# Minibinder replacements against an Acer saccharum RNase H type-1 domain-containing protein

The target was an RNase H type-1 domain-containing protein from Acer saccharum.

Target sequence: MEDEQASEFQWKLHVDGSSNTHGSGAGIVITTPEGDAVECAMRFDFKATNNQAEYEALLAGLRVCIALGADELEIYSDSQVVVNQVLDEYQAREEHTIAYLDIAKRLLRKFKMYKIR

Starting binder sequence: MPKIRRLILSVKIRPAKWDEEGEKQLEEMIDKLERKIKQSDDEEQNELMRELIAAMRKALASARRQ

Modelled complex:
């Protein structure tokens, strides 16, 4: 039967931030309700930690989603720390992380609904 | 926050339909983004929208060469 609830979110955002010996950057894939894919690759001009790169990827992805007019968004991040901090399940204590989280929450308020995992 | 510059290396658009309707929908998205830029003073977001428009136009040009 159809009693299992599937995600009803029309927009999907997948983010992947990375830092390696060649630099730090982000990969972003957005899927629209029409099935279009927007793929972005970005490089940062600063040396980022993996946590910083993951937050930068999330922020960039959210900004692209806002530009595209997304309203109900499902967000996929491989960073459990970022996910849990956005969900207020882990407290951010480092000054840079608190700043990233504040920005992320401001951007998230622009959507009618969101879910992050 | 320190000054941070992000260098967009690529934006690639893959429409669900590479037919006449899909091209029309992509052109409508370009128009929507152009209107958003005219209505906004957010220069960081506007620069992002210009990058998306450029990628969409590049995708349209590539489709026509095939």
């Amino acid at each position: 039967m159809e009693d299992e609830q599937a995600s009803e979110f029309q927009w999907k955002l997948h983010v992947d931030g990375s830092s390696n010996t060649h630099g730090s950057g982000a990969g972003i894939v957005i899927t629209t309700p029409e099935g279009d894919a927007v793929e972005c690759a970005m490089r940062f001009d600063f040396k980022a930690t993996n946590n910083q790169a993951e937050y930068e990827a999330l922020l960039a992805g959210l900004r692209v989603c806002i530009a595209l007019g997304a309203d109900e968004l499902e967000i996929y991040s491989d960073s459990q720390v970022v996910v849990n901090q956005v969900l207020d399940e882990y407290q951010a204590r480092e000054e840079h992380t608190i700043a990233y989280l504040d920005i992320a929450k401001r951007l998230l308020r622009k959507f009618k609904m969101y879910k992050i995992r | 926050m320190p000054k941070i510059r992000r260098l967009i290396l690529s934006v690639k658009i893959r429409p669900a339909k590479w037919d006449e309707e899909g091209e029309k929908q992509l052109e409508e998205m370009i128009d929507k983004l152009e209107r958003k830029i005219k209505q906004s003073d957010d220069e960081e977001q506007n620069e992002l929208m210009r990058e998306l428009i450029a990628a969409m136009r590049k995708a349209l040009a590539s489709a026509r060469r095939q």

All structures and outcomes described here were computed rather than measured, and they may not reflect real binding.

## The binder's helices and N-terminal loop

The K32E+L33Q+E44T mutant was scored against the starting design, and its predicted binding was worse. In the binder's first helix, K32 had only grazed target L68 and G69, and glutamate made no lasting contact. Q33 still rested on target A67, as leucine had, and added a hydrogen bond to its backbone. In the second helix, T44 sat closer against target R63 than glutamate had. Losing an acid beside that arginine, or putting an amide on a nonpolar patch, may have outweighed these gains.

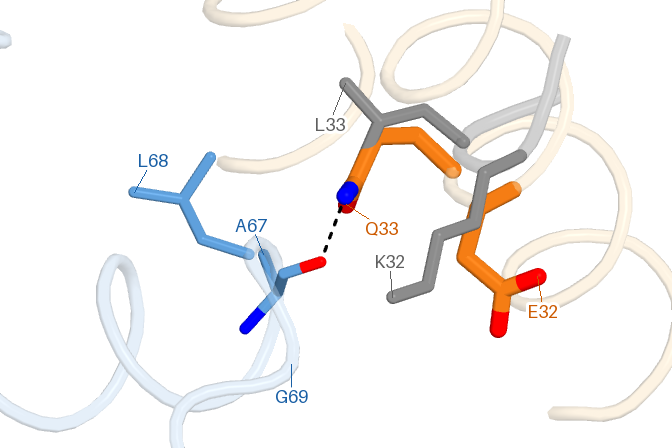
Binder replacements L33Q and K32E near target A67, L68 and G69, with old side chains in gray, new ones in orange and target residues in blue. These views use one predicted model apiece and draw its polar contacts as dashes; the text goes by what most predictions agree on, which may be fewer bonds.

Mutant R6K+I13V behaved in the model as a binder equivalent to the starting design, which stayed in place. In the N-terminal loop, lysine preserved the arginine's contact with target F44 and its salt bridge to target E56, although it lay near the like charge of target R63. On the binder's strand, valine met target V38 just as isoleucine had. Both replacements conserved the original chemistry, which probably explained the tolerance.

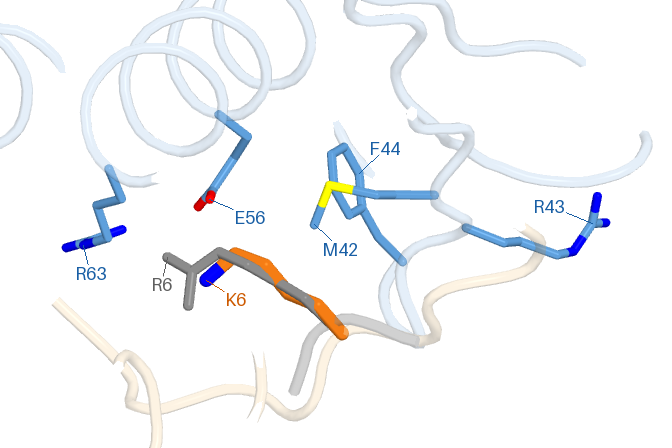
R6K with target M42, R43, F44, E56 and R63.

Carrying R5I+L52F, the predicted complex appeared less stable than that of the starting design. Loop residue R5 had hydrogen-bonded to target D45 through its backbone, whereas isoleucine merely brushed target F44. In the second helix, phenylalanine extended the leucine's contact with target V64 to V38 and C40. However, binder K36 and Q45 lost their hydrogen bonds to the backbone of the target helix, suggesting that the larger ring disturbed how the helices were seated.

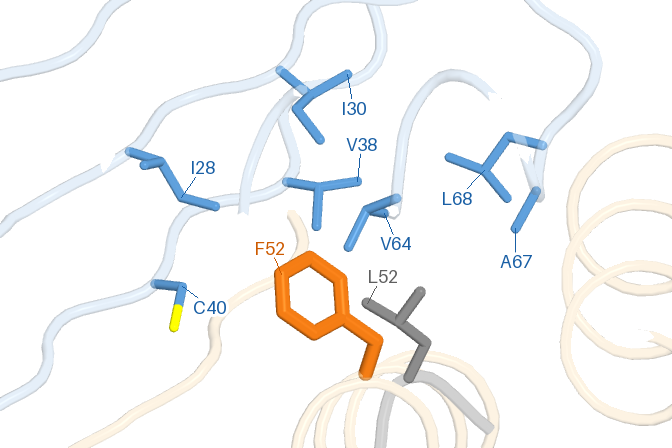
L52F among target I28, I30, V38, C40, V64, A67 and L68.

When Q25R+L48I was put into the binder, predicted affinity for the target rose. Q25, in the first helix, had scarcely reached target E34, but arginine lay against it and formed a salt bridge with target D36. In the second helix, I48 kept the leucine's contacts with target R63 and V64. A positive charge facing two acidic residues was the likelier source of the gain, although the replacements were not tested apart. This mutant became the best design so far.

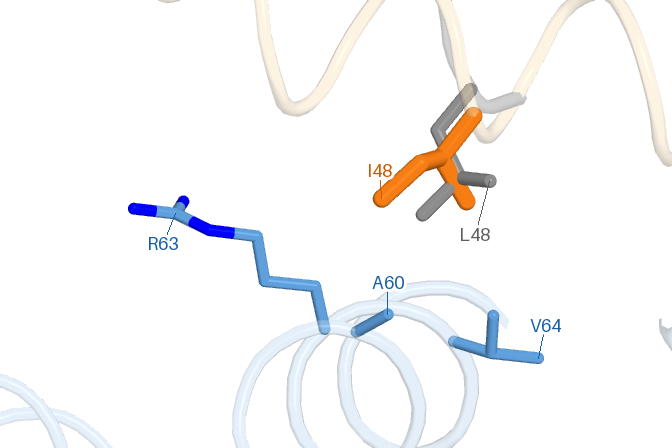
L48I beside target A60, R63 and V64.

## The binder's strand and its surroundings

The L9I+I13Y mutant was compared with the best design so far, and its predicted binding was judged equivalent. I9 retained the strand's backbone hydrogen bond with target A41 and the contacts with M42 and R43, while also leaning on A41. Y13 stayed on target V38 and reached D36 with a hydrogen bond. The additional contacts brought no evident benefit, and neither replacement was kept.

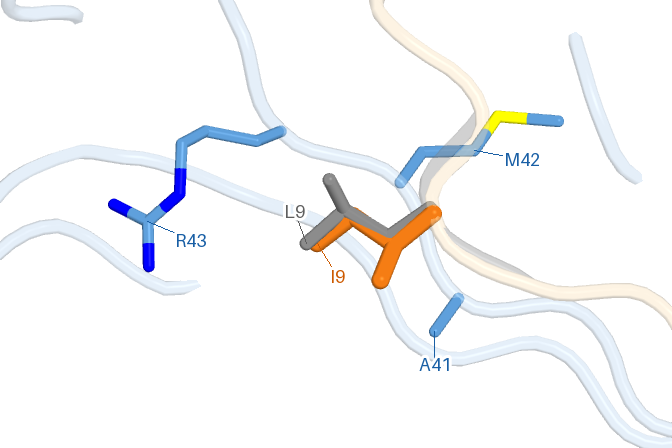
L9I along target A41, M42 and R43.

Mutant R25L+E44L behaved as a poorer binder in the prediction. L25 gave up the arginine's hold on target E34 and D36. L44 still touched target R63 but could not form the salt bridge that glutamate made in the best design so far. Each helix thus lost a charge pair, and leucine was presumably a poor substitute at one or both sites. The mutant was set aside.

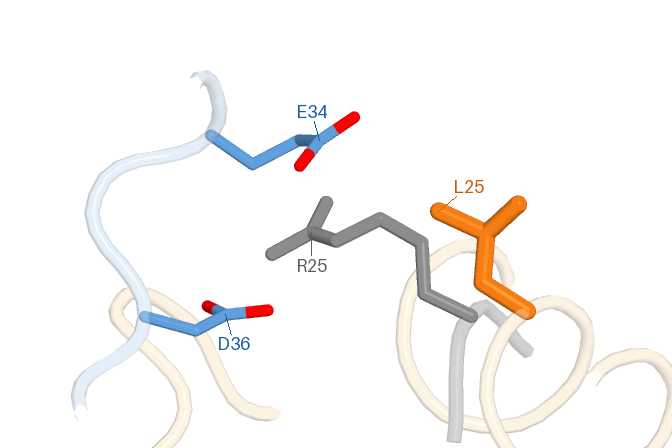
R25L near target E34 and D36.

With R5M+A16K, the modelled complex appeared as stable as that of the best design so far, which was retained. M5 lost the arginine's salt bridge to target D45 but kept the hydrogen bond between the two backbones. In the loop after the strand, K16 reproduced the alanine's contact with target G35 and its backbone hydrogen bond to D36. Main-chain contacts, which R5I had lost, may have mattered more at position 5 than the charge.

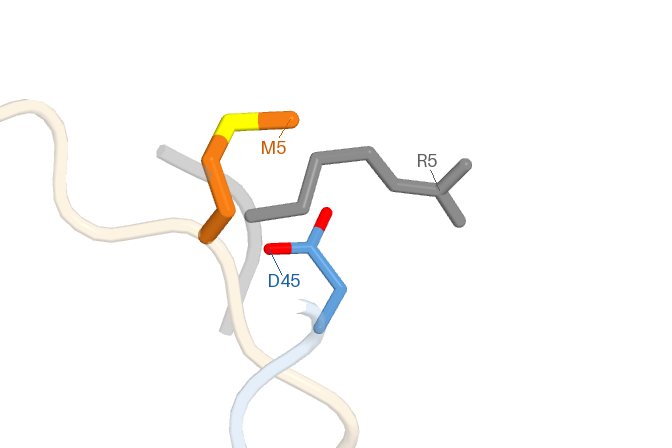
R5M next to target D45.

Introducing L9V+P15R+L52F lowered the predicted affinity, and the mutant was dropped. The shorter V9 remained paired with target A41 but no longer reached M42 or R43. R15 formed a salt bridge with target D36, which proline had hardly touched, yet neighboring binder A16 lost its contacts with target G35 and D36. F52 traded target L68 for C40, and binder K36 again lost its hydrogen bond to the backbone of target A67. The ring was again a suspect, though any of the replacements could have contributed.

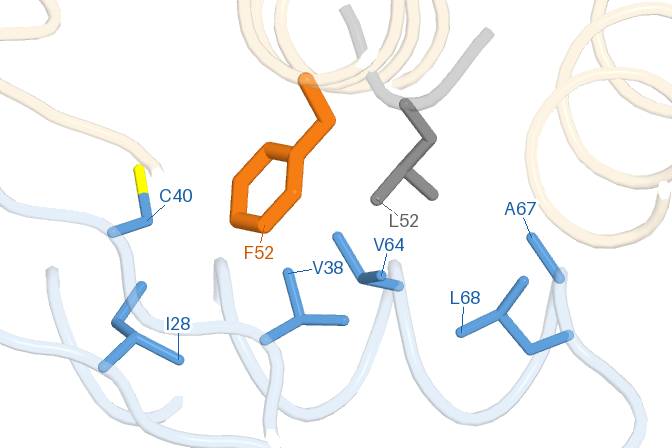
L52F among target I28, V38, C40, V64, A67 and L68.

## The paired strands and the adjoining helix

The I8T mutant was scored against the best design so far, and its predicted binding was better. Isoleucine had rested on target M42, whereas threonine made a backbone hydrogen bond with target R43. Nearby, binder R6 paired with the backbone of target D45, and binder L9 left target A41 and R43 for C40. Threonine favors strands and tolerates solvent, so it may have let this segment settle into a better alignment. The gain belonged to this single replacement, which was carried forward.

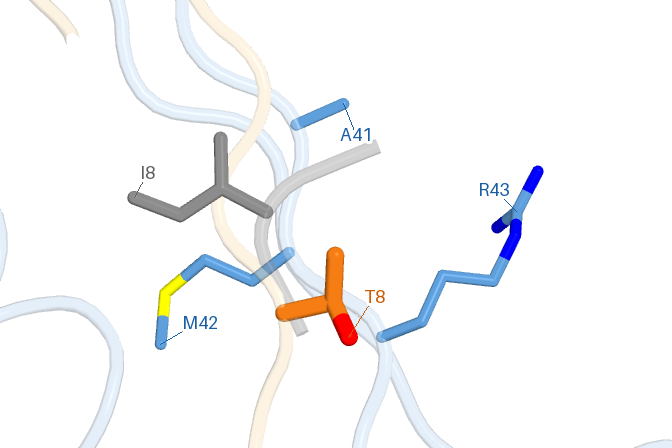
I8T beside target A41, M42 and R43.

Mutant T8E+Q45H+L52I was predicted to behave much like the best design so far and was not adopted. E8 kept the backbone pairing with target R43 and added a salt bridge to it, but binder R6 lost its pairing with target D45. In the second helix, H45 touched target R63 without the glutamine's hydrogen bond to its backbone. I52 stayed on target V64 and exchanged L68 for V38 and C40. Gains and losses may have cancelled, with the aliphatic isoleucine apparently fitting more easily than phenylalanine.

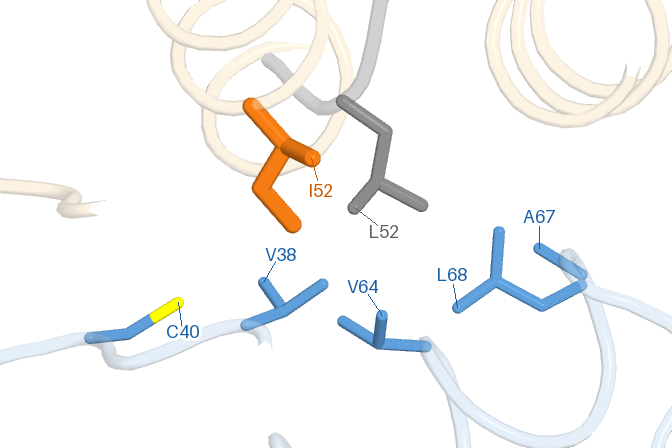
L52I among target V38, C40, V64, A67 and L68.

Carrying S10Y+A16S, the computed complex appeared less stable than that of the best design so far. Y10 kept the strand pairing with target A41 and lay against it, but lost the serine's additional hydrogen bond to its backbone. S16 preserved the alanine's contacts and added a hydrogen bond to the backbone of target E34. These modest changes did not clearly explain the decline, and both replacements were discarded.

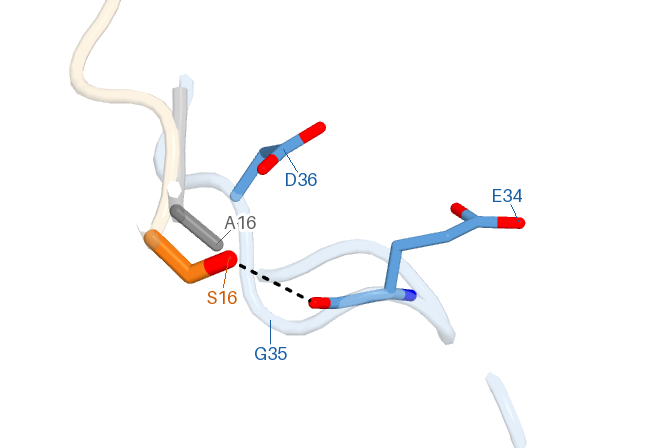
A16S by target E34, G35 and D36.

When S10T alone was put into the binder, predicted affinity held, and serine was retained. Threonine also kept the strand pairing with target A41 while losing the additional hydrogen bond. That bond therefore seemed dispensable, and its loss was unlikely to explain the preceding result.

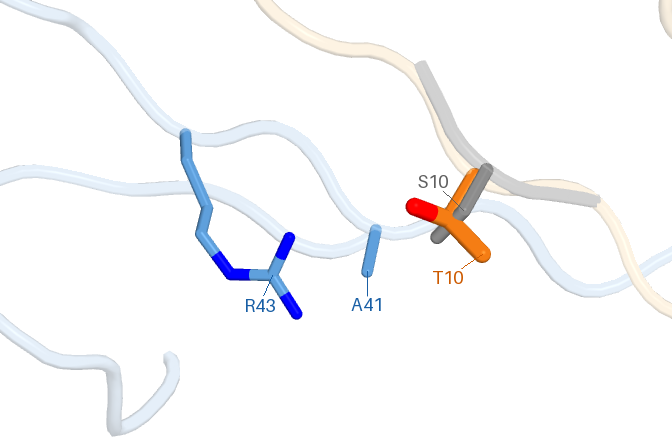
S10T near target A41 and R43.

The V11L+R14Y mutant was assessed against the best design so far, and its predicted binding was worse. L11 touched target C40 as valine had. Y14, at the end of the strand, kept the backbone pairing with target A37 and lay against A37 and E39, but lacked the arginine's salt bridge to E39. The missing charge pair was the most apparent cause, although leucine's lower preference for strands may also have counted. Neither replacement was kept.

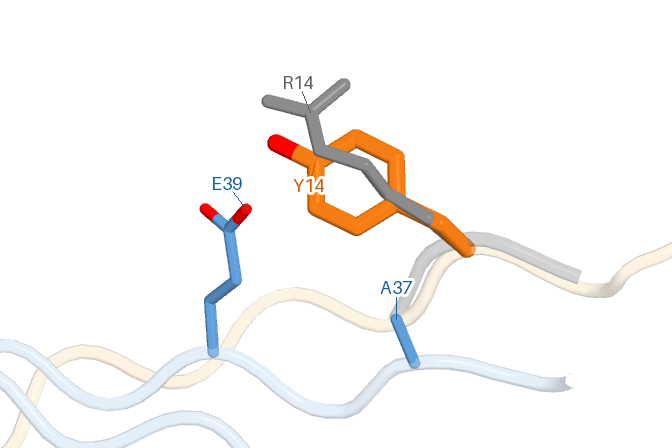
R14Y over target A37 and E39.

## The helical face and the ends of the strand

Mutant K32S behaved in the model as an equivalent of the best design so far, which was left unchanged. Neither lysine nor serine made a persistent contact with the target, so this position in the first helix seemed to contribute little. Binder E44 no longer lay closely against target R63, at no evident cost.

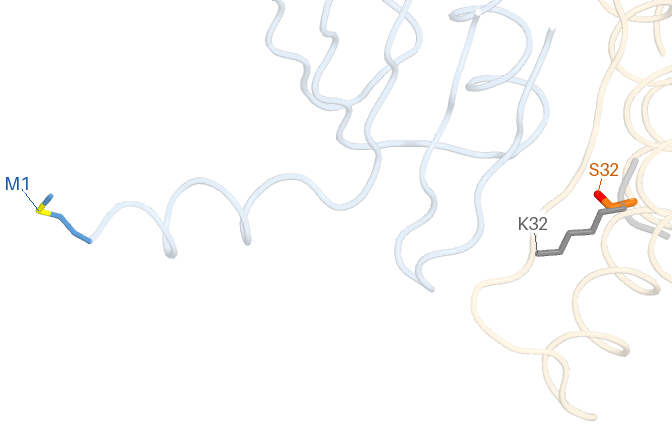
K32S shown with target M1.

With R14D+E44D+L52F, the predicted complex appeared far less stable, and the mutant was rejected. D14 lost both the pairing with target A37 and the salt bridge to E39, whose negative charge it would be expected to repel. D44 kept the glutamate's charge but was apparently too short to reach target R63. F52 again exchanged target L68 for C40. The binder shifted on the target, and binder V11 and A16 lost their contacts, so the disruption extended beyond the replaced residues.

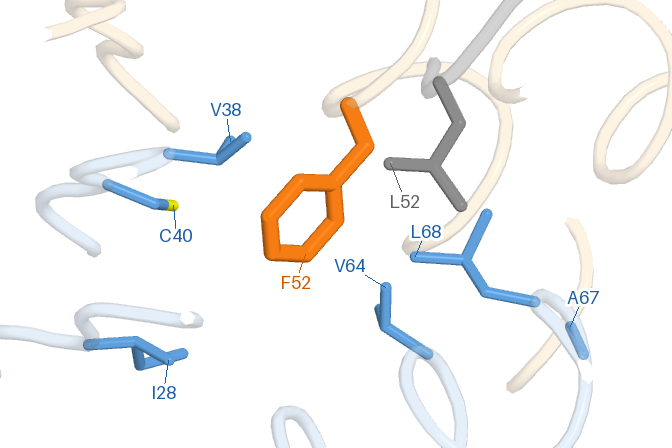
L52F surrounded by target I28, V38, C40, V64, A67 and L68.

Putting L33H+E44D into the binder caused a large fall in predicted affinity, and this mutant was also set aside. H33 only skimmed target A67, on which leucine had rested, and D44 again failed to engage target R63. Binder M49 also left target A67, and binder L9 left target C40. Both helices seemed to have loosened their grip. E44D was common to this large decline and the preceding one, but was never tested alone.

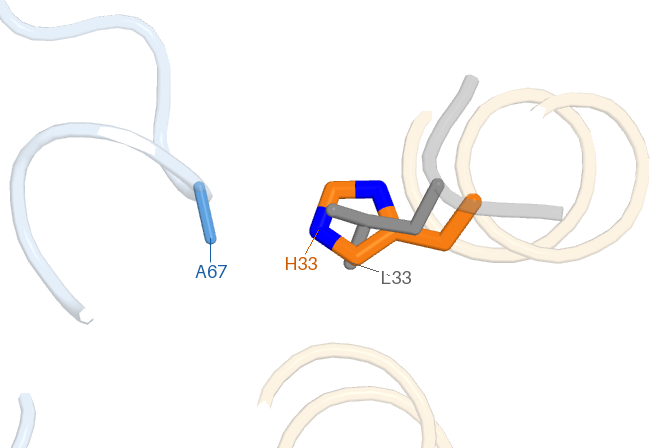
L33H next to target A67.

The S10R+M29Y+K36L mutant was scored against the best design so far, and its predicted binding was equivalent. Like threonine, R10 kept only the strand pairing with target A41. In the first helix, Y29 took over the methionine's contact with target L68, while L36 lost the lysine's hydrogen bond to the backbone of target A67. That bond appeared inessential, which suggested that its loss alone had not caused the earlier declines. The replacements were not carried forward.

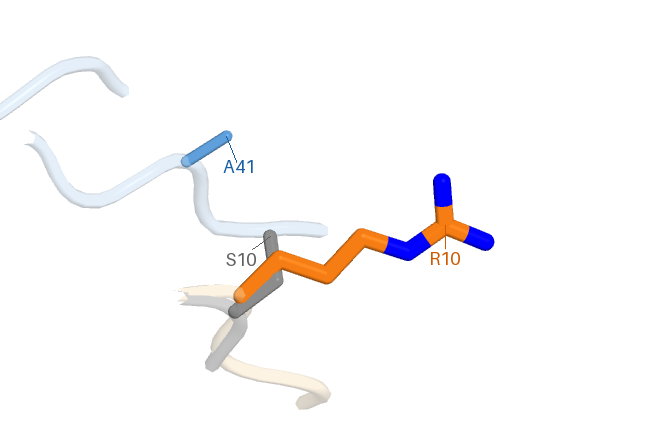
S10R beside target A41.

Mutant R6M+A16G was predicted to be a weaker binder than the best design so far and was not kept. M6 lay against target M42 instead of pairing with the backbone of target D45. G16 retained the backbone hydrogen bond to target D36 but, lacking a side chain, lost the contact with G35. The loops at both ends of the strand may have become less firmly anchored, and glycine's flexibility could have added to the cost.

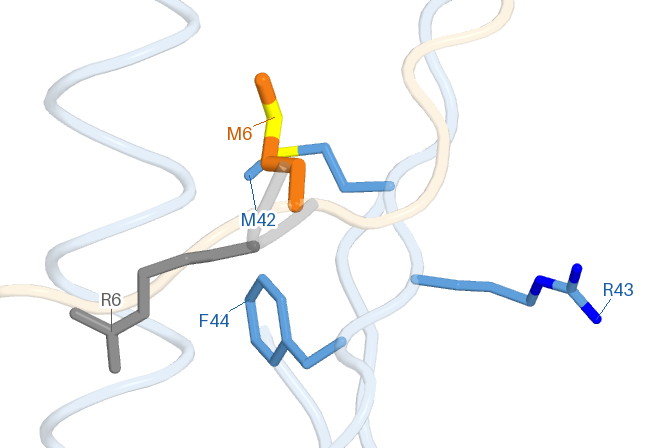
R6M with target M42, R43 and F44, with the old binder laid onto the new pose.

Carrying L7A+M29R+M49R, the modelled complex appeared more stable than that of the best design so far. On the strand, A7 kept the leucine's contact with target F44 but released M42. R29 left target L68 to lie against target W11 and T32 and form a salt bridge with E34. In the second helix, R49 rested on target A67 as methionine had. Binder Q45 gained contacts with target I66 and A67, including a hydrogen bond to the A67 backbone, while binder L33 left target A67 and binder L9 left target C40. A second arginine at the acidic loop was a plausible cause, although no mutant isolated it. All three replacements were kept.

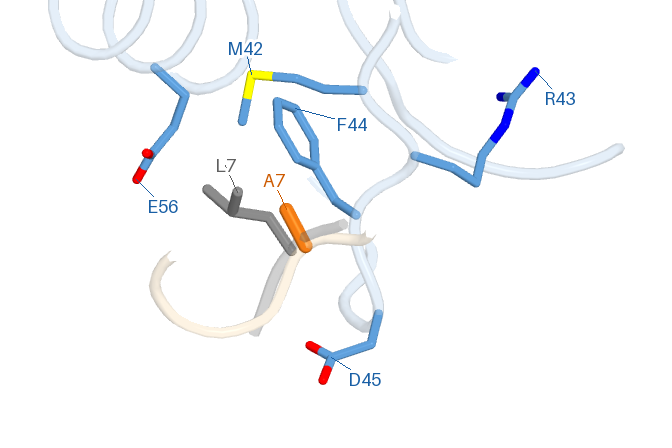
L7A near target M42, R43, F44, D45 and E56.

## The interface as a whole

The best design overall carried L7A+I8T+Q25R+M29R+L48I+M49R. It was predicted to bind far better than the starting design, and its interface was modelled with confidence.

Final binder sequence: MPKIRRATLSVKIRPAKWDEEGEKRLEERIDKLERKIKQSDDEEQNEIRRELIAAMRKALASARRQ

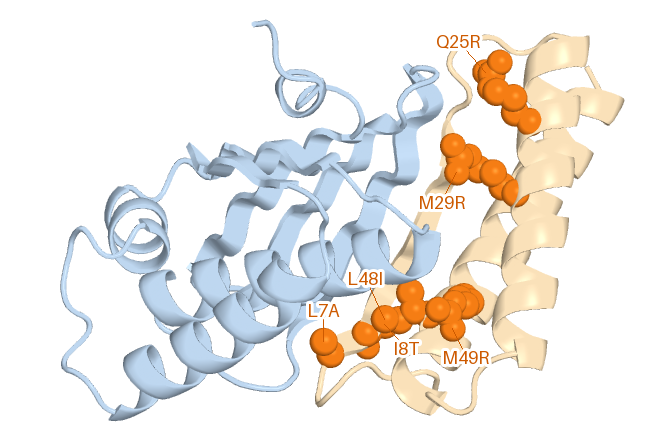
The whole final complex, with the target in pale blue, the binder in pale orange and side chains that differ from the start as orange spheres.

The predictions favored a binder strand paired along the target's edge strand, with binder R6, T8, S10, K12 and R14 bonded through their backbones to target D45, R43, A41, E39 and A37, respectively. Threonine was preferred to isoleucine at position 8. Binder V11 and I13 supplied nonpolar contacts with target C40 and V38, and positions 10 and 13 tolerated several side chains.

The favored designs also matched the target's charges. Binder R25 and R29 faced the acidic loop holding target E34 and D36, binder R14 met target E39, and binder K3 and R6 met target D45. Position 44 did best as glutamate, long enough to pair with target R63. Along the same target helix, aliphatic side chains at binder positions 48 and 52 covered V64 and its neighbors, while binder Q45 hydrogen-bonded to the backbone.

The predictions disfavored mutants with phenylalanine at binder position 52, a polar residue at 33, loss of arginine at 14 or 25, or any tested substitute for E44. Those with serine or glycine at 16 also fared worse. These cautions rested on combined replacements, so individual blame remained uncertain, and added contacts alone often failed to improve predicted binding.